# Designing a minibinder against a bacterial helix-turn-helix domain-containing protein

Target sequence: MHNPLLTTKQAAQILGVSIAFLERDRWAGARVPFVKIGSRAVRYRHSDLLAYIESCTHYSTSEY

Starting binder: SLKEELIEDVVEEIFDELPDIIRKVLKKLGKENEELIDLLFDIMGEYVEQFIEEVEENLDELSEEEIVEIGKEYFKKILPVLIRVILNY

Backbone model:
């Protein structure tokens, strides 16, 4: 599957962050988009994680 | 697998309920601030990682019902720890 739905644990591993990072992100106003399946299941599209990484990418430490 | 999805569901239930309880406590005590909120989320994350490790190491031996029960035990453990951290901050 080219764009699998990932658990919070799997998404955190891809981003190199803790599970708590993504939980806080969703709680505070999600900057990483997520999908709710039913009433409780939270998943992340792999493509959304890649887009988030791109949005955080800097090419020089002198950038704003 | 169904057990791995159940683990995630238990984790999400913990993170649905605890932060809202904690925010209410922080507001009532006048202690709502970003550094304390970060610390509380880090503590929750540490306990959740322990939950995941415990269940995954015993995955073949644990029933779905046992996984849920372990999750409830962790929830009961986490809340008083968070409250103590808030009170001592």

All structures and binding effects here are computed, not measured.

## Design 1

What happens to binding when the starting binder, our first template, carries Glu12→His/Phe15→Trp?

Prediction: Binding probably deteriorates.

Both positions lie in binder helix 1. Glu12 hydrogen-bonds to target Thr8, forms a salt bridge with target Arg26 and rests against target Val42, while Phe15 touches target Glu23. The variant cannot be placed reliably on the target. Lost charge or added bulk could be responsible, and the template stays.

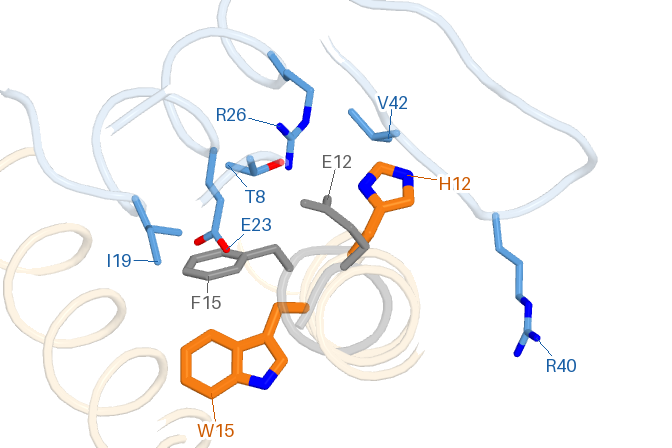
Glu12→His/Phe15→Trp near target Thr8, Glu23, Arg26 and Val42, with old side chains gray, new ones orange and target residues blue. Only one of the repeated predictions is pictured each time, with dashes for its possible hydrogen bonds; the text goes by what most predictions agree on, which may be fewer bonds.

## Design 2

How would you characterise the effect of Pro19→Gly on binding?

Prediction: Strongly favourable, with a large improvement.

Pro19, in helix 1, rests against target Trp27. Glycine makes a backbone hydrogen bond to that tryptophan instead, and binder Arg23 gains one to its backbone. Removing proline's ring frees a backbone NH and probably lets the helix settle closer. This becomes the template.

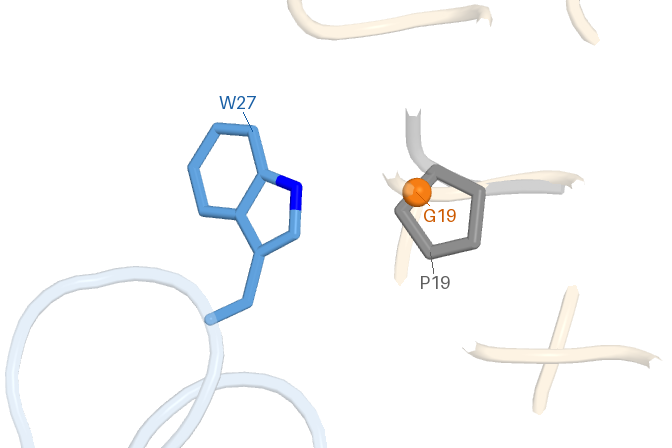
Pro19→Gly beside target Trp27.

## Design 3

Does Glu12→Asp/Val68→Glu send binding up, send it down or leave it flat?

Prediction: Up.

Asp12 keeps the contacts with target Arg26 and Val42 and recovers the hydrogen bond to target Thr8, which the template had lost. In helix 3, Val68 had no lasting contact, whereas Glu68 forms a salt bridge with target Arg40. Binder Glu5 also pairs with target Arg43. Acids seem to suit this arginine-rich surface, though neither substitution can be credited alone. Both carry forward.

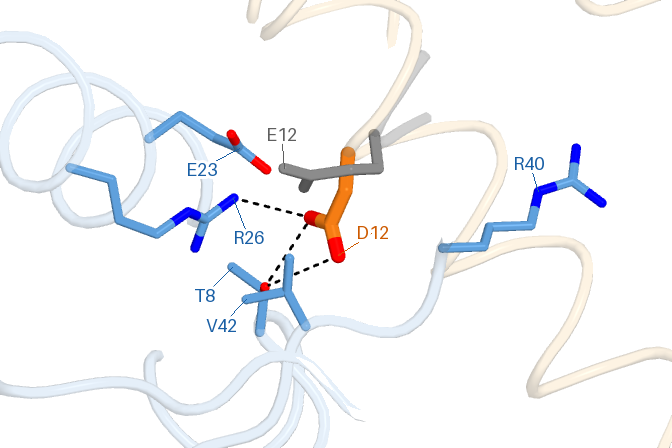
Glu12→Asp among target Thr8, Glu23, Arg26, Arg40 and Val42.

## Design 4

Is it true that Glu8→Tyr/Glu13→Gln/Phe15→Leu/Ile37→Pro changes binding very little?

Prediction: False; binding deteriorates sharply.

Tyr8 leaves target Thr7 and touches target Ile19, while Gln13 reduces a salt bridge with target Arg40 to a hydrogen bond. Leu15 loses phenylalanine's contact with target Ala20. Pro37 still touches target Trp27 but may distort helix 2, where binder Glu34 loses its bridge to target Arg24. The template stays.

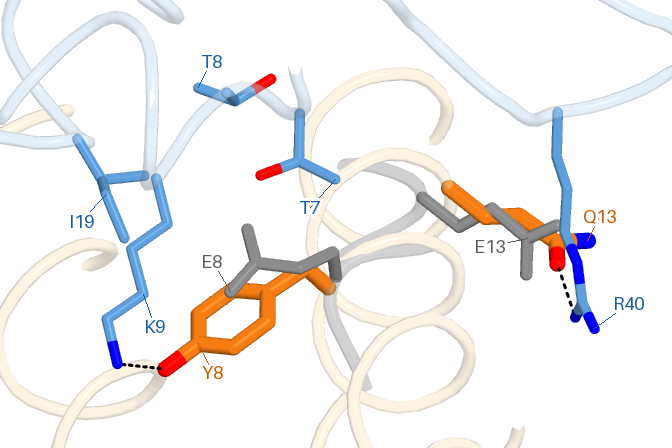
Glu8→Tyr/Glu13→Gln near target Thr7, Lys9, Ile19 and Arg40.

## Design 5

What becomes of binding with Glu13→Asp alone?

Prediction: Binding probably stays about level.

Either acid at this helix 1 position lies against target Arg40 and forms a salt bridge with it. The long, flexible arginine can presumably accommodate the shorter partner. The template keeps Glu13.

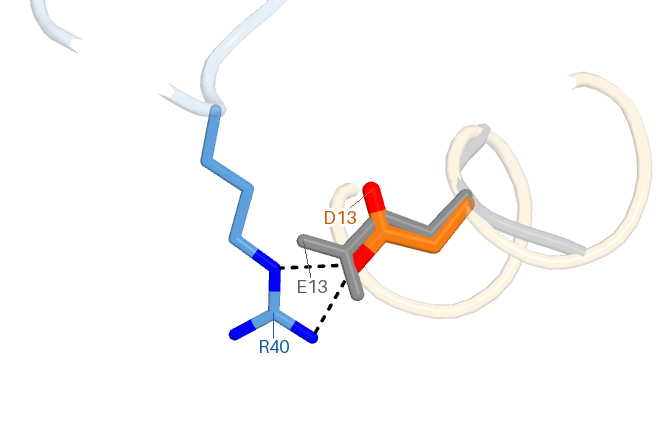
Glu13→Asp beside target Arg40.

## Design 6

What is the effect of Glu5→Asp/Arg23→Leu/Asp38→Phe/Glu56→Asp?

Prediction: Very unfavourable; binding suffers badly.

The shortened acids Asp5 and Asp56 lose salt bridges to target Arg43 and Lys9, respectively. Leu23 still touches target Trp27 but cannot supply arginine's hydrogen bond. Phe38 merely leans on target Arg24, which loses its bridges to both binder Asp38 and Glu34. These combined polar losses probably explain the drop, and nothing is kept.

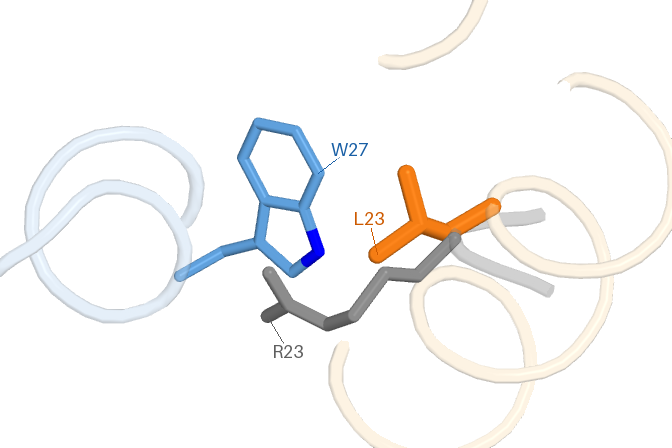
Arg23→Leu beside target Trp27.

## Design 7

Up, down or flat: where does Glu13→Asp/Asp16→Glu/Lys27→Glu/Glu34→Asp take binding?

Prediction: Up.

Binder Asp16 sat near the like charge of target Glu23, whereas the longer Glu16 reaches target Lys36 for a salt bridge. Asp13 and Asp34 preserve the bridges to target Arg40 and Arg24, and binder position 27 has no steady contact either way. Trading repulsion for attraction is a plausible cause, but it is not isolated. All four substitutions enter the template.

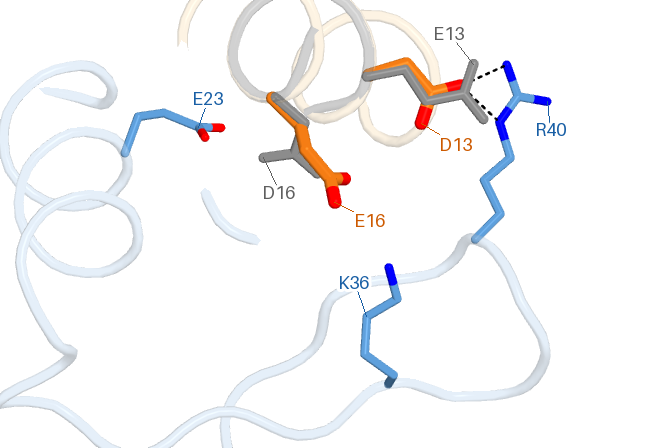
Glu13→Asp/Asp16→Glu near target Glu23, Lys36 and Arg40.

## Design 8

True or false: does Glu5→Asp/Val11→Leu/Glu68→Gln leave binding much as it is?

Prediction: False; binding deteriorates.

Before and after, binder position 5 only grazes target Arg43, and position 11 only grazes target Ile19 and Glu23. The clearer change is that neutral Gln68 gives up the salt bridge to target Arg40, while binder Asp9 shifts from that arginine to target Ala41. Weaker engagement of the arginine may be the cost. The template stands.

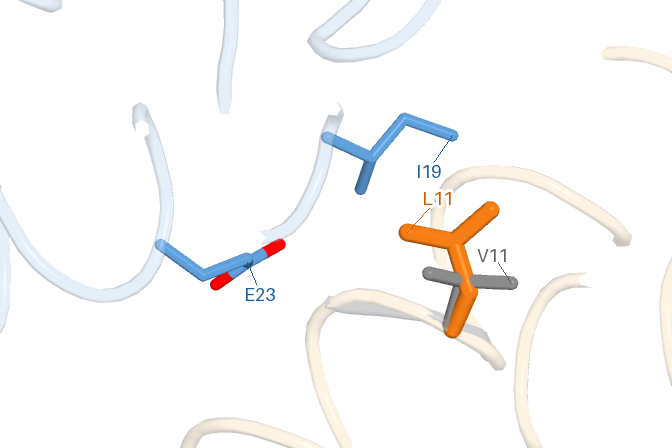
Val11→Leu near target Ile19 and Glu23.

## Design 9

How does binding respond to Ile22→Ala?

Prediction: Binding probably holds about steady.

Neither side chain at this helix 1 position makes a lasting contact with the target, so trimming it appears to cost the interface little. The template retains Ile22.

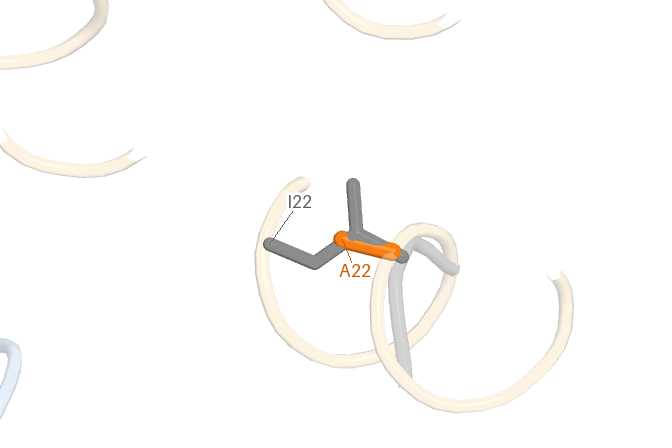
Ile22→Ala, with no target residue close enough to draw.

## Design 10

How would you describe the effect of Glu5→Asp/Gly19→Ala/Ile52→Leu/Glu68→Ala?

Prediction: Strongly unfavourable; binding falls a long way.

Binder positions 5 and 52 remain marginal. Ala19 keeps the backbone hydrogen bond to target Trp27 and puts a methyl group against it, while Ala68 loses the bridge to target Arg40. Crowding at the tryptophan and the missing charge are both possible causes, which this design cannot separate. None of it carries forward.

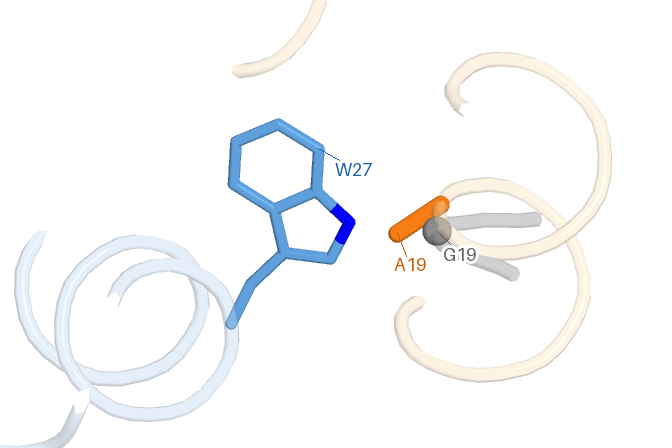
Gly19→Ala beside target Trp27.

## Design 11

Is binding up, down or flat with Glu35→Lys?

Prediction: Essentially flat.

This helix 2 position has no steady target contact with either charge. The reversal is probably tolerated because it involves no direct partner on the target. Glu35 stays in the template.

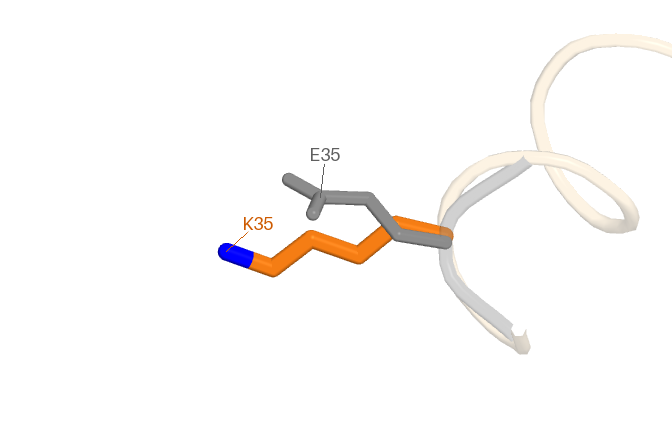
Glu35→Lys, with no target residue near enough to show.

## Design 12

Is it true that Glu8→Arg/Gly19→Tyr/Arg23→Glu makes little difference to binding?

Prediction: False; binding deteriorates greatly.

In the template, Glu8 touches target Thr7 and Lys9, while Gly19 and Arg23 hydrogen-bond to target Trp27. The variant yields no trustworthy bound structure. Arg8 may repel the lysine, Tyr19 may crowd the tryptophan, and Glu23 cannot donate arginine's side-chain hydrogen bond. The template is unchanged.

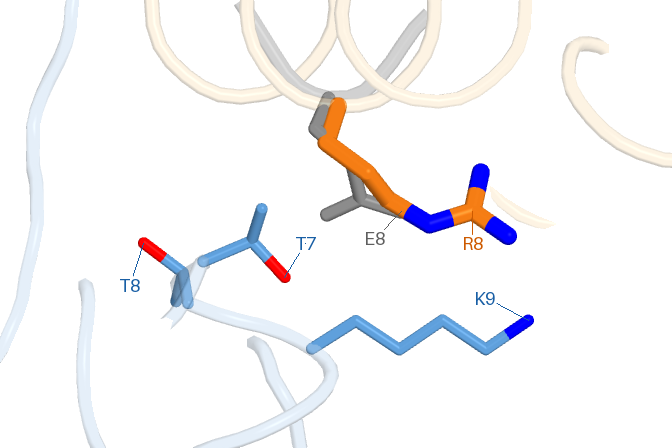
Glu8→Arg near target Thr7, Thr8 and Lys9.

## Design 13

What happens to binding when the binder carries Glu5→Leu/Ile52→Ser/Leu59→Ile?

Prediction: Binding probably improves.

Leu5 brushes target Thr7 as well as Arg43. In helix 2, Ser52 drops a faint contact with target Ile19, and position 59 remains without a steady partner. Binder Glu8 even loses its hydrogen bond to the backbone of target Lys9. The contacts do not explain the gain, but all three substitutions join the template.

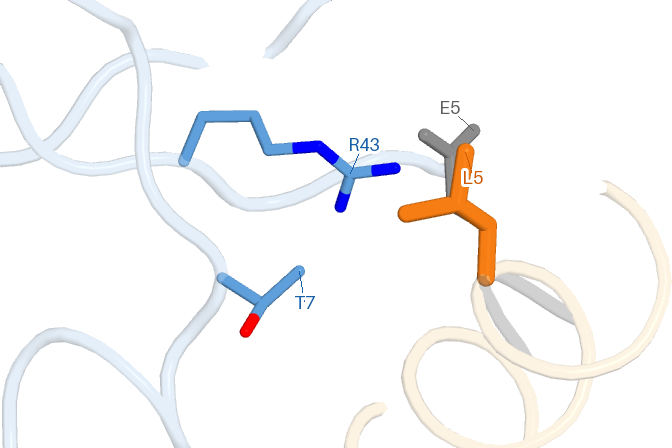
Glu5→Leu near target Thr7 and Arg43.

## Design 14

What effect does Glu8→Gln/Asp12→Gln/Phe15→Tyr/Glu68→Tyr have?

Prediction: Very unfavourable; binding suffers heavily.

Gln8 hydrogen-bonds to target Thr7 but leaves target Lys9. Gln12 exchanges aspartate's bonds to target Thr8 and Arg26 for one to the backbone of target Arg40. Tyr15 keeps phenylalanine's contacts, but Tyr68 loses the bridge to target Arg40, and binder Asp9 loses its bridge to target Arg43. Neutral groups appear to be poor replacements for these acids, so the template stays.

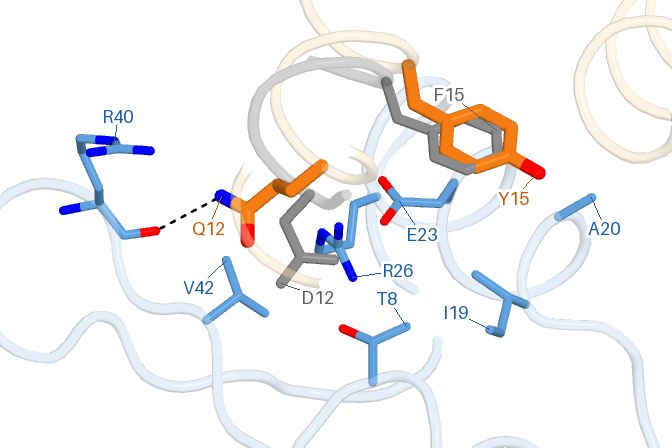
Asp12→Gln/Phe15→Tyr among target Thr8, Ala20, Glu23, Arg26 and Arg40.

## Design 15

Which way does binding go with Glu8→Arg/Glu16→Met/Asp38→Arg/Phe41→Leu: up, down or flat?

Prediction: Down, by a wide margin.

In the template, Glu8 lies against target Lys9, Glu16 now only skims target Lys36, and Asp38 pairs with target Arg24. Phe41 spans target Glu23, Arg24 and Trp27. No dependable binding arrangement emerges for the variant. Two arginines facing positive residues, together with the lost aromatic ring, are likely reasons. Nothing is adopted.

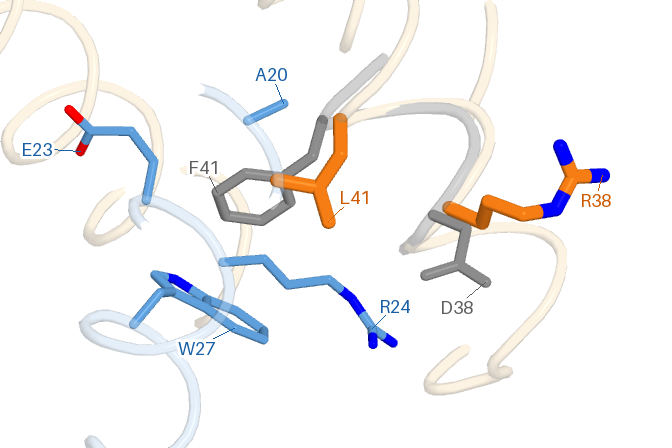
Phe41→Leu/Asp38→Arg laid onto the template's pose, near target Ala20, Glu23, Arg24 and Trp27.

## Design 16

True or false: is binding nearly unaltered by Leu6→Val/Phe15→Lys?

Prediction: False; binding deteriorates severely.

Leu6 makes only glancing contact with target Arg40, whereas Phe15 lies against target Ala20 and Glu23. The variant's position on the target is too uncertain to read. Lysine might seem a good partner for the glutamate, but this spot may need a nonpolar ring more, although Val6 could also contribute. The template remains.

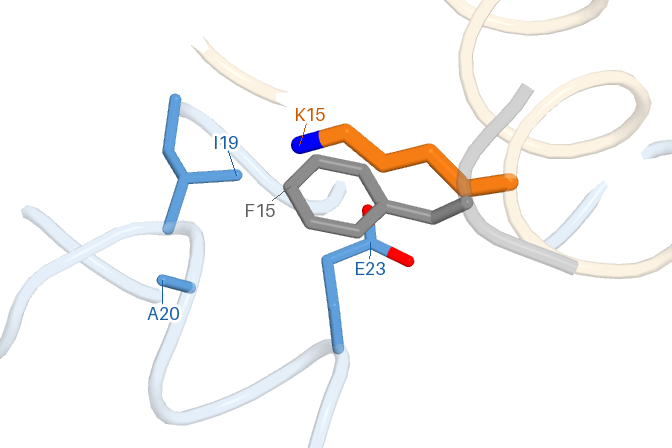
Phe15→Lys near target Ile19, Ala20 and Glu23.

## Design 17

How does binding fare with Asp12→Gln/Asp38→Asn?

Prediction: Binding probably deteriorates a great deal.

Gln12 gives up target Thr8 and Arg26 and hydrogen-bonds to the backbone of target Arg40 and Val42. Asn38 still touches target Arg24, but a hydrogen bond replaces the salt bridge. Binder Asp13 also stops resting on target Arg40. The new hydrogen bonds apparently cannot make up for two lost charges, and the template is retained.

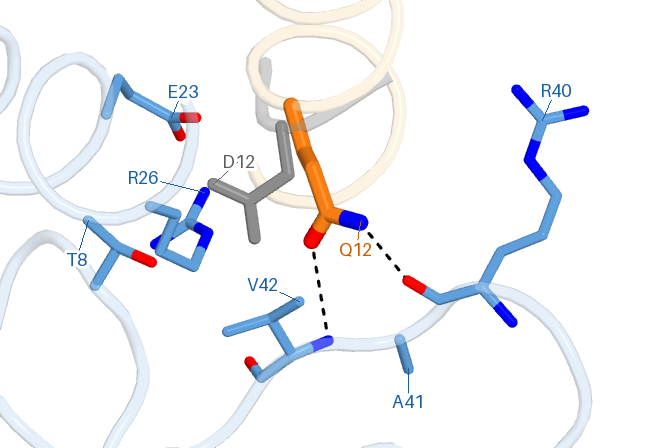
Asp12→Gln among target Thr8, Glu23, Arg26, Arg40, Ala41 and Val42.

## What the target asks of a binder

The best design overall is Design 13, which accumulates the substitutions of Designs 2, 3 and 7 along with its own. It is predicted to bind far better than the starting binder, with a confidently modelled interface.

Final binder: SLKELLIEDVVDDIFEELGDIIRKVLEKLGKENDELIDLLFDIMGEYVEQFSEEVEENIDELSEEEIEEIGKEYFKKILPVLIRVILNY

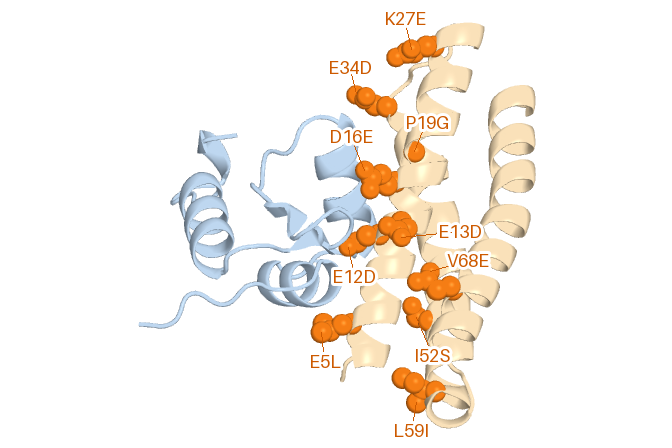
The whole final complex, with the target pale blue, the binder pale orange and side chains that differ from the start as orange spheres.

The predictions favour acids facing the target's arginines. Binder Asp9 pairs with target Arg43, Asp12 with Arg26, Asp13 and Glu68 with Arg40, and Asp34 and Asp38 with Arg24. Either acid serves at position 13. Binder Asp12 also hydrogen-bonds to target Thr8, and Glu8 lies against target Thr7 and Lys9.

Around target Trp27, the models favour a tiny residue at binder position 19, where glycine in place of proline is the one isolated large gain. Binder Arg23 supplies a hydrogen bond there, and Ile37 and Phe41 provide nonpolar contact. Phenylalanine is also preferred at binder position 15, against target Ala20 and Glu23.

The predictions argue against neutralising or reversing the acids at binder positions 8, 12, 38 and 68, enlarging Gly19, or replacing Phe15 or Arg23, although those warnings rest on combined substitutions. Binder positions 22 and 35 tolerate the changes tried, with little effect on predicted binding.